Engineer: An exposed phenylalanine juts from a loop of the toxin RelG, near a patch rich in arginines. That is the site for our 93-residue minibinder.

The target sequence: MYKVLVSEKVEKGIKKIPIQNAKKIVEKINLLAENPRPFGYIKMSGFDNFYRIRVGIYRIIYTIEDEILTVEVVKIDHRRSVYKT

The starting binder: MIIVKTYEQAFVVLERLAVEVVAELKAEDEDFADIEFISLKLNPHHELDIIFNQKLSDDLEDEVGDRLIDKFNAESGGTKPPELGFRFLSPNQ

The two are predicted to dock like this:
Amino acid sequence: MYKVLVSEKVEKGIKKIPIQNAKKIVEKINLLAENPRPFGYIKMSGFDNFYRIRVGIYRIIYTIEDEILTVEVVKIDHRRSVYKT
Amino acid sequence: MIIVKTYEQAFVVLERLAVEVVAELKAEDEDFADIEFISLKLNPHHELDIIFNQKLSDDLEDEVGDRLIDKFNAESGGTKPPELGFRFLSPNQ
């Protein structure tokens, strides 16, 4: 299993998110300990070792360090509903 | 329903679905008229390289990914390989 690190900044950001969405985000973060590369993940181009998964209108941005079995959640981001930009 | 358990089975399904998703997006918004799906490749790390003619925004990448997964799950009944992700690439990067 991977160790999952969540900074104080990220934790505070999650607390500002509506409770139903925050619960789903926390669930997905906890699942990264079992599988840091779940079906449908995106490996971010232009960044070394950065990944993201989508949870409704949110995205969880994280890093994977396989050598020490560690995941660090870097950011919770809000998706724009703007594939039309 | 199509049973999908291997990366190669998922690749075949997702390659066809990528064509469908791009066609849908182009029909929905003229801003996507110049976006073309070029190819899908399964890399040695079991990630799918999905290649477009230009770099996509993170929001568009997420929309493509969500549509692909929704269509895939509808066809596969939830069967899927254990780990499969996407890398979005373009020829000019």

Analyst: Binder helix 2 lays acidic side chains against those arginines, while strand 3 pairs with the target backbone just beyond that phenylalanine, Phe39. All structures and effects on binding here are computed, so they are plausible estimates rather than measurements.

Engineer: What happens with Leu60Arg in helix 2 and Phe88Tyr in strand 3?

Analyst: A large predicted loss. Leu60 rests against target Tyr83 and Phe88 against target Ile42, but the variant cannot be placed reliably. Both substitutions make hydrophobic contacts more polar, and either could be responsible.

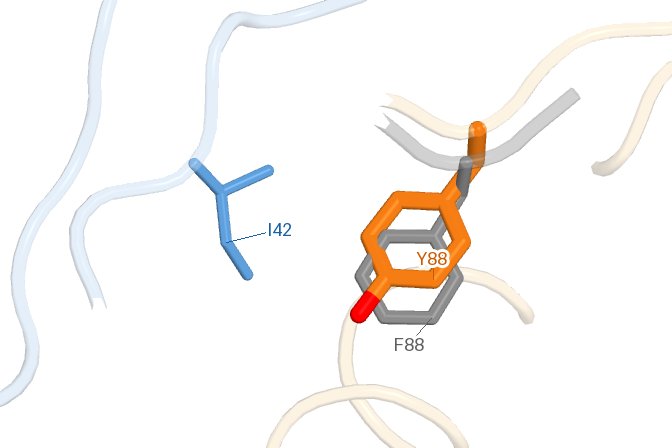
Phe88Tyr beside target Ile42, with the old side chain gray, the new one orange and the target blue. The close-ups each come from a single predicted structure, whose polar contacts are dashed; the discussion ignores those that don't recur across predictions.

Engineer: And Leu84Ile with Phe86Tyr, leading into strand 3?

Analyst: Predicted affinity is lower. Both positions keep their packing and backbone hydrogen bonds, but binder Phe32 leaves target Tyr83 and binder Lys80 leaves Phe39. The new shapes may disturb the wider fit.

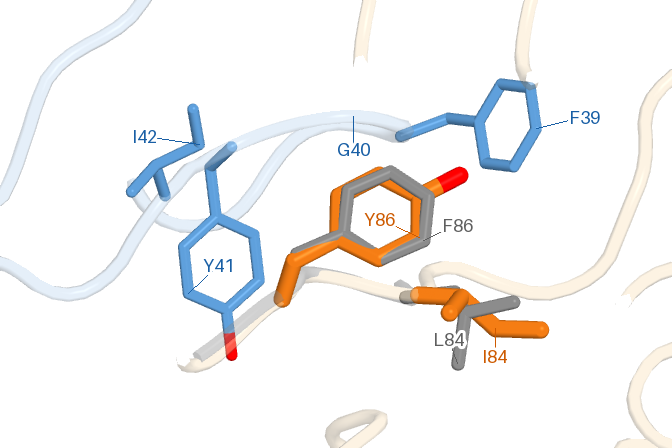
Phe86Tyr and Leu84Ile with target Phe39, Gly40, Tyr41 and Ile42.

Engineer: What about Glu83Asn, in the loop before that strand?

Analyst: It is predicted to boost binding. Glutamate leans on target Arg37, whereas asparagine hydrogen-bonds to target Asn35, so a short amide seems to fit better. This variant becomes the parent, the design that further substitutions build on.

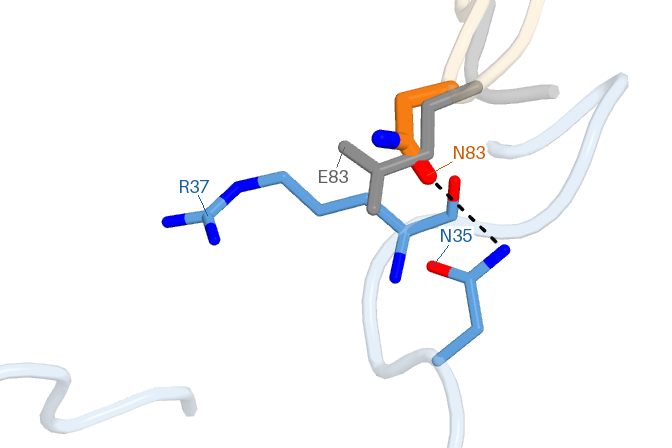
Glu83Asn with target Asn35 and Arg37.

Engineer: How do Phe32Arg, in a loop, and Phe88Leu fare?

Analyst: Predicted affinity is much lower. Arginine gives up the ring's packing against target Val82 and Tyr83, and leucine loses target Ile42, only grazing Ser45. Either missing ring could explain it.

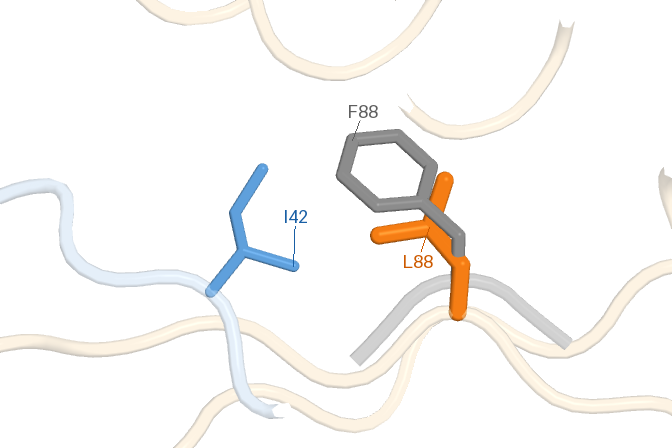
Phe88Leu beside target Ile42.

Engineer: Next, Asp59Lys in helix 2 with Lys80Tyr in a loop?

Analyst: The pair is predicted to diminish binding sharply. Asp59 forms a salt bridge with target Arg59 and a hydrogen bond to the backbone of Arg80. Lysine loses both and brings positive charge among arginines. Binder position 80 also loses Phe39, so the blame may be shared.

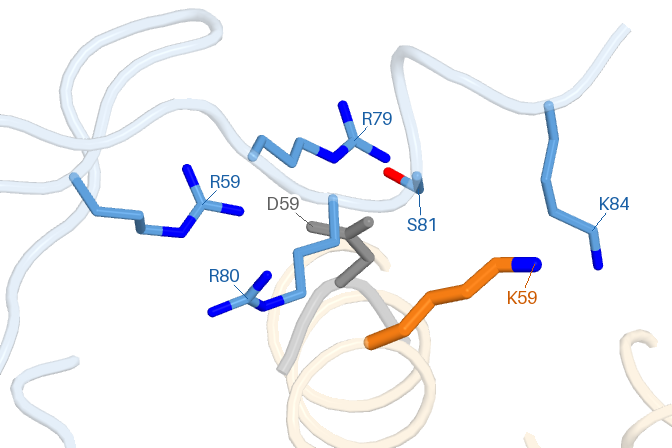
Asp59Lys among target Arg59, Arg79, Arg80 and Ser81.

Engineer: And Asp59Glu alone?

Analyst: A predicted loss. Glutamate still touches target Arg80, but the backbone bond and the bridge to target Arg59 disappear. With charge unchanged, the extra length is the likely problem.

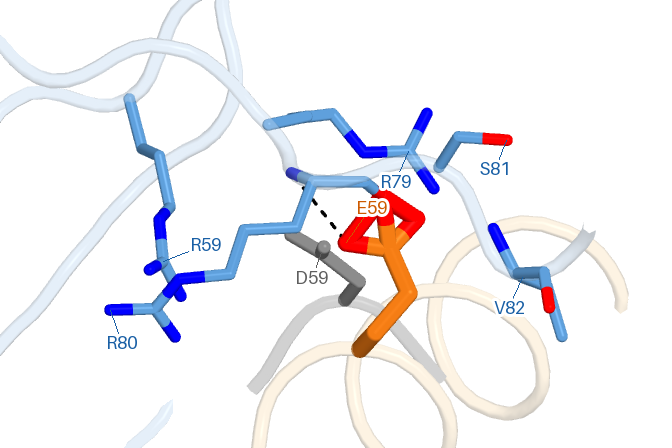
Asp59Glu among target Arg59, Arg79 and Arg80.

Engineer: What of Leu14Phe in helix 1 with Glu63Trp in helix 2?

Analyst: Predicted affinity is higher, and both enter the parent. Phe14 reaches target Phe39, where leucine makes no lasting contact. Trp63 trades a salt bridge with target Arg79 for packing against Val82 and a hydrogen bond to Tyr83, which it still lies against. This step cannot divide the credit.

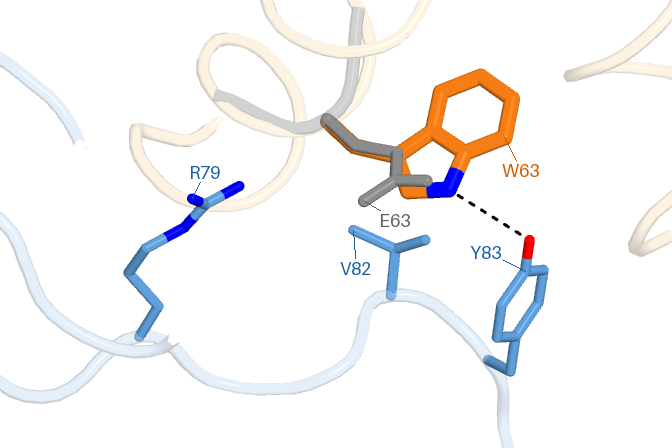
Glu63Trp with target Arg79, Val82 and Tyr83.

Engineer: How about Phe32Gln with Lys80Tyr?

Analyst: They are predicted to diminish binding. Glutamine drops the contact with target Val82. Tyrosine keeps lysine's contact with target Phe39, but neighboring binder Pro81 loses its own. Either change could matter.

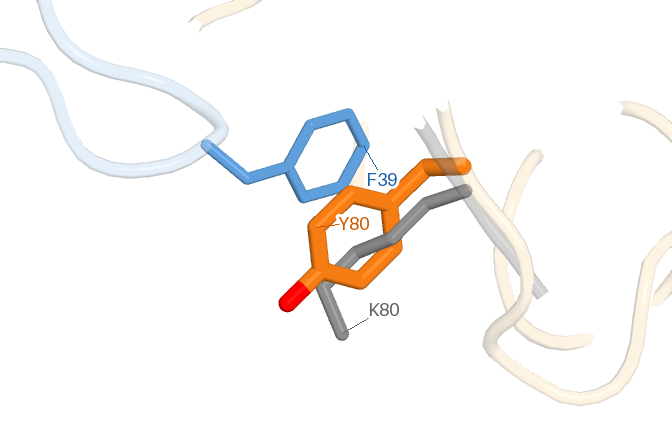
Lys80Tyr beside target Phe39.

Engineer: And Asp58Met with Gly65His, both in helix 2?

Analyst: A predicted gain, making this the parent. Methionine gives up aspartate's salt bridge and backbone hydrogen bond with target Arg52, and lies along Arg52 and Arg59. Where glycine only brushes target Arg54, histidine nestles against target Gly40 and Ile42 and hydrogen-bonds to the Gly40 backbone. Either may help by filling space.

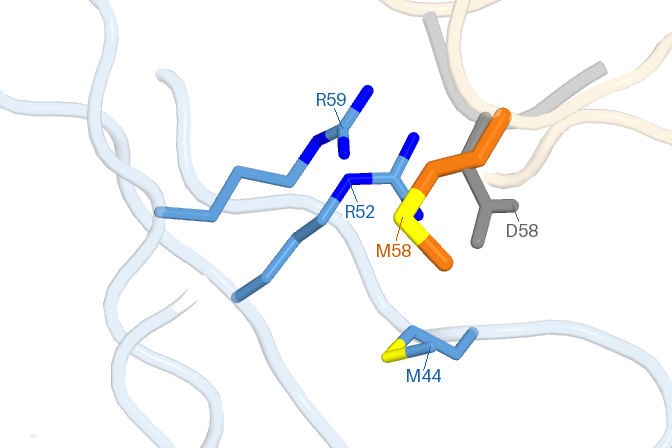
Asp58Met with target Met44, Arg52 and Arg59.

Engineer: What comes of Trp63Glu with Lys80Pro?

Analyst: Predicted affinity holds level, and the parent stays. Position 63 exchanges packing against target Tyr83 for a salt bridge with target Arg80, which binder Asp31 also engages. Proline, like lysine, touches target Phe39.

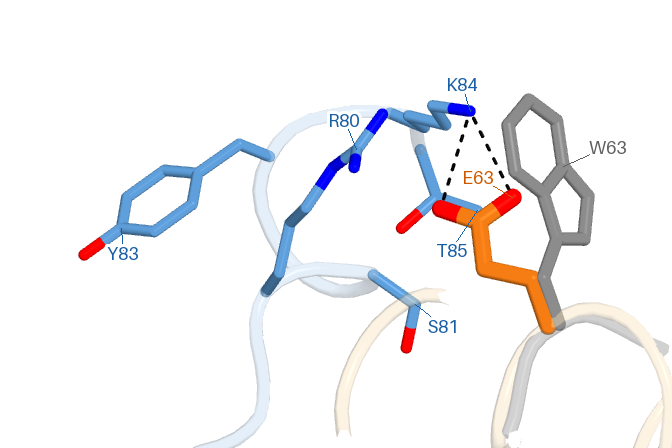
Trp63Glu near target Arg80, Ser81 and Tyr83.

Engineer: And Arg67His in helix 2 with Gln93Thr at the C-terminus?

Analyst: Essentially no predicted change, so neither is kept. Position 67 has no stable target contact either way, and threonine loses only a glancing touch on target Ser45.

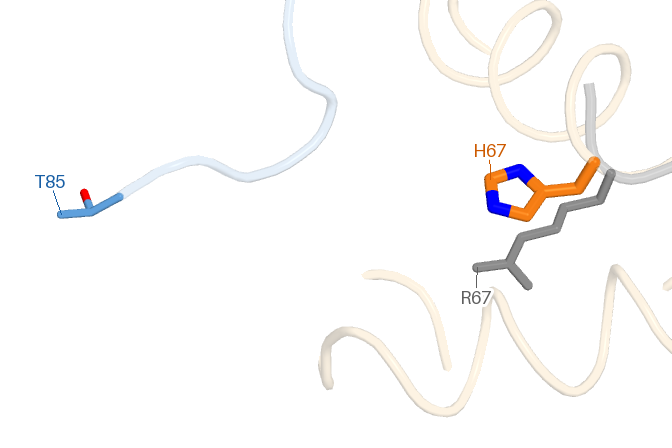
Arg67His near target Thr85.

Engineer: What does Asp59Asn do?

Analyst: Predicted binding is about the same, and aspartate stays. Asparagine replaces the salt bridge to target Arg59 with a hydrogen bond and rests against Arg80. Alongside glutamate and lysine, this suggests that a short polar side chain matters more than negative charge.

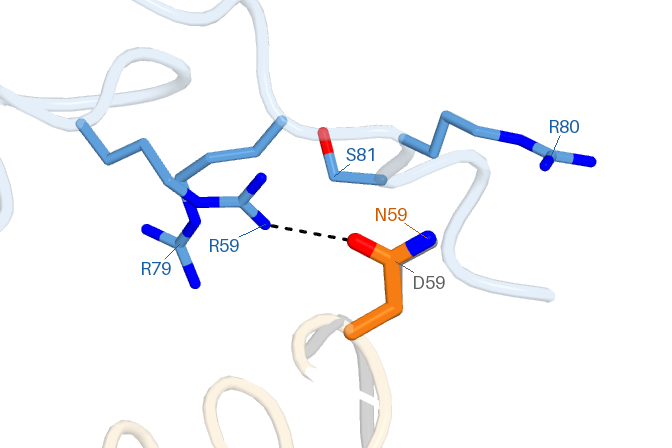
Asp59Asn among target Arg59, Arg79 and Arg80.

Engineer: And Trp63Glu by itself?

Analyst: The prediction hardly moves, so the parent retains tryptophan. Glutamate leaves target Tyr83 and touches Arg79 instead. Trp63 looks dispensable here, which hints that Phe14 supplies their joint gain, although the background now differs.

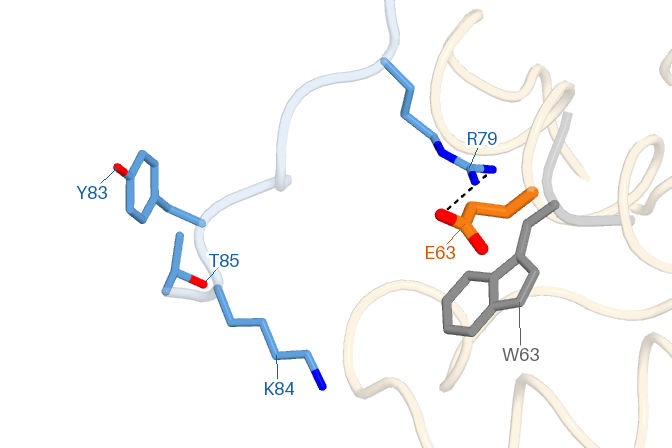
Trp63Glu near target Arg79, Tyr83 and Lys84.

Engineer: How does Met58Ile compare?

Analyst: It is predicted to bind about equally, and is not adopted. Isoleucine covers target Arg52 and Arg59 as methionine does, so either nonpolar shape seems acceptable, despite some lost and shifted contacts at binder Lys80 and Asn83.

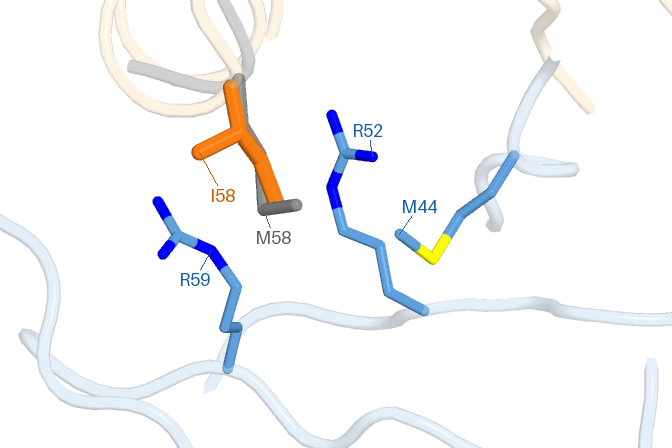
Met58Ile with target Met44, Arg52 and Arg59.

Engineer: What about Glu47Ile in strand 2?

Analyst: Neither a predicted gain nor a loss, and the parent stands. Isoleucine preserves the packing against target Tyr41 and Lys43 without the hydrogen bond to Tyr41, suggesting that bond adds little.

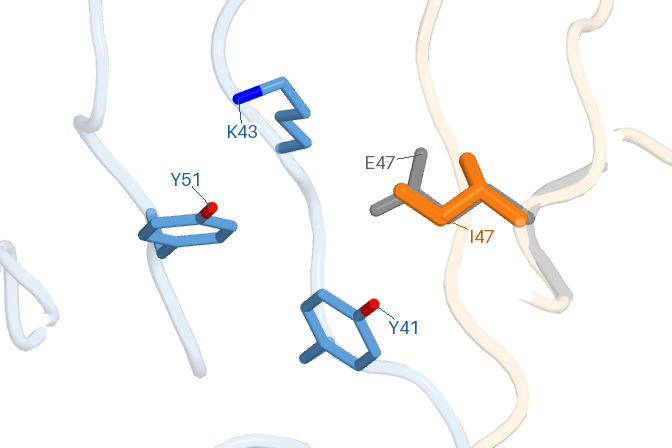
Glu47Ile with target Tyr41, Lys43 and Tyr51.

Engineer: And Phe14Ile with Gly85Ala, the latter in strand 3?

Analyst: This step is predicted to diminish binding. Isoleucine no longer reaches target Phe39. Alanine presses on target Tyr41, which glycine only skims, while binder Glu47 leaves Tyr41 for a salt bridge with target Lys43. The lost ring or crowding by the methyl could be responsible.

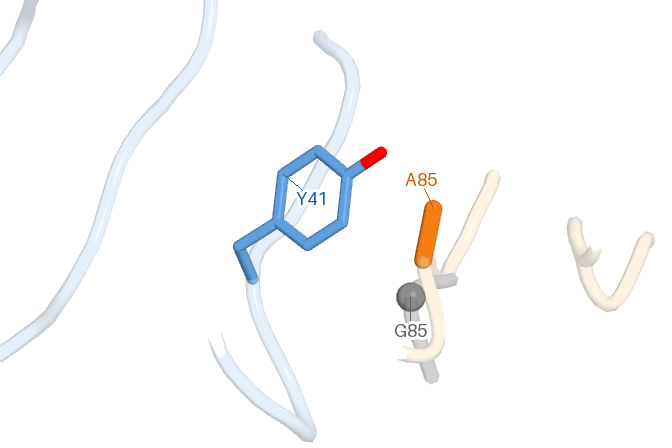
Gly85Ala beside target Tyr41.

Engineer: What follows from Asp29Trp, in a loop?

Analyst: Predicted affinity is little changed, so aspartate remains. Tryptophan reaches target Val82 from a previously unengaged position, but binder Trp63 loses target Tyr83, perhaps cancelling the benefit.

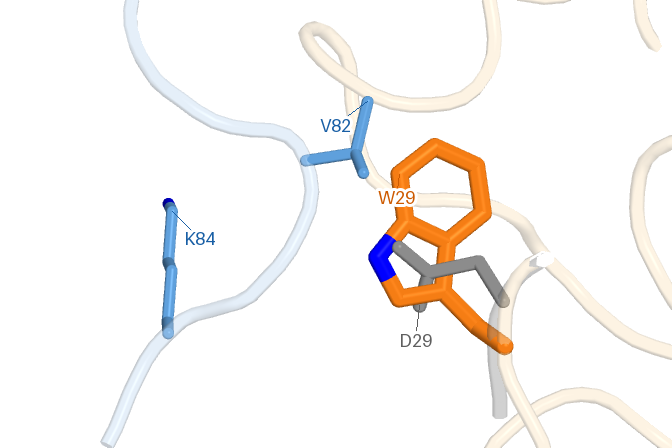
Asp29Trp with target Val82 and Lys84.

Engineer: Which design ranks highest overall?

Analyst: The one carrying Leu14Phe, Asp58Met, Glu63Trp, Gly65His and Glu83Asn. Its predicted affinity is far higher than the starting binder's, and its interface is modelled with confidence.

Its sequence: MIIVKTYEQAFVVFERLAVEVVAELKAEDEDFADIEFISLKLNPHHELDIIFNQKLSMDLEDWVHDRLIDKFNAESGGTKPPNLGFRFLSPNQ

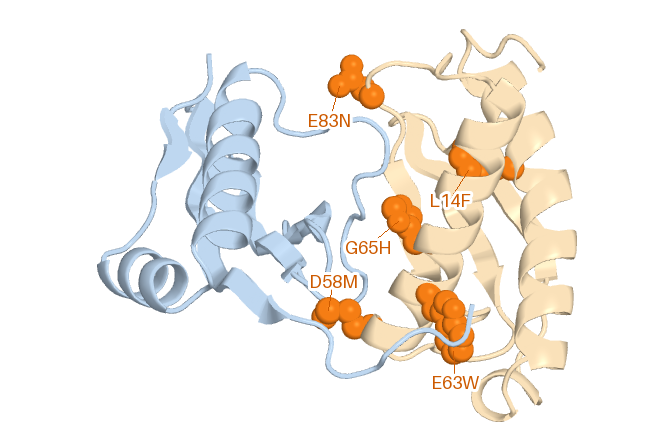
The whole final complex, with the target pale blue, the binder pale orange and side chains that differ from the start as orange spheres.

Engineer: So what does RelG want from a binder?

Analyst: The predictions favor enclosing target Phe39 in nonpolar side chains, here binder Phe14, Ile69, Phe72, Pro81 and Leu84. Alongside, the binder backbone at 84 and 86 pairs with the target loop, Asn83 offers a short amide to target Asn35, and binder His65 and Phe88 set rings against target Ile42.

The target's arginines are met by the acids Glu61, Asp62 and Asp66, with aspartate or asparagine at binder position 59 and methionine or isoleucine at 58. Binder positions 47 and 63 appear more tolerant.

The predictions argue against lengthening the side chain at 59. Less certainly, since these substitutions come only in pairs, they disfavor replacing the phenylalanines at 14, 32, 86 and 88, adding positive charge at 59 or 60, placing tyrosine at 80, or altering Leu84 and Gly85.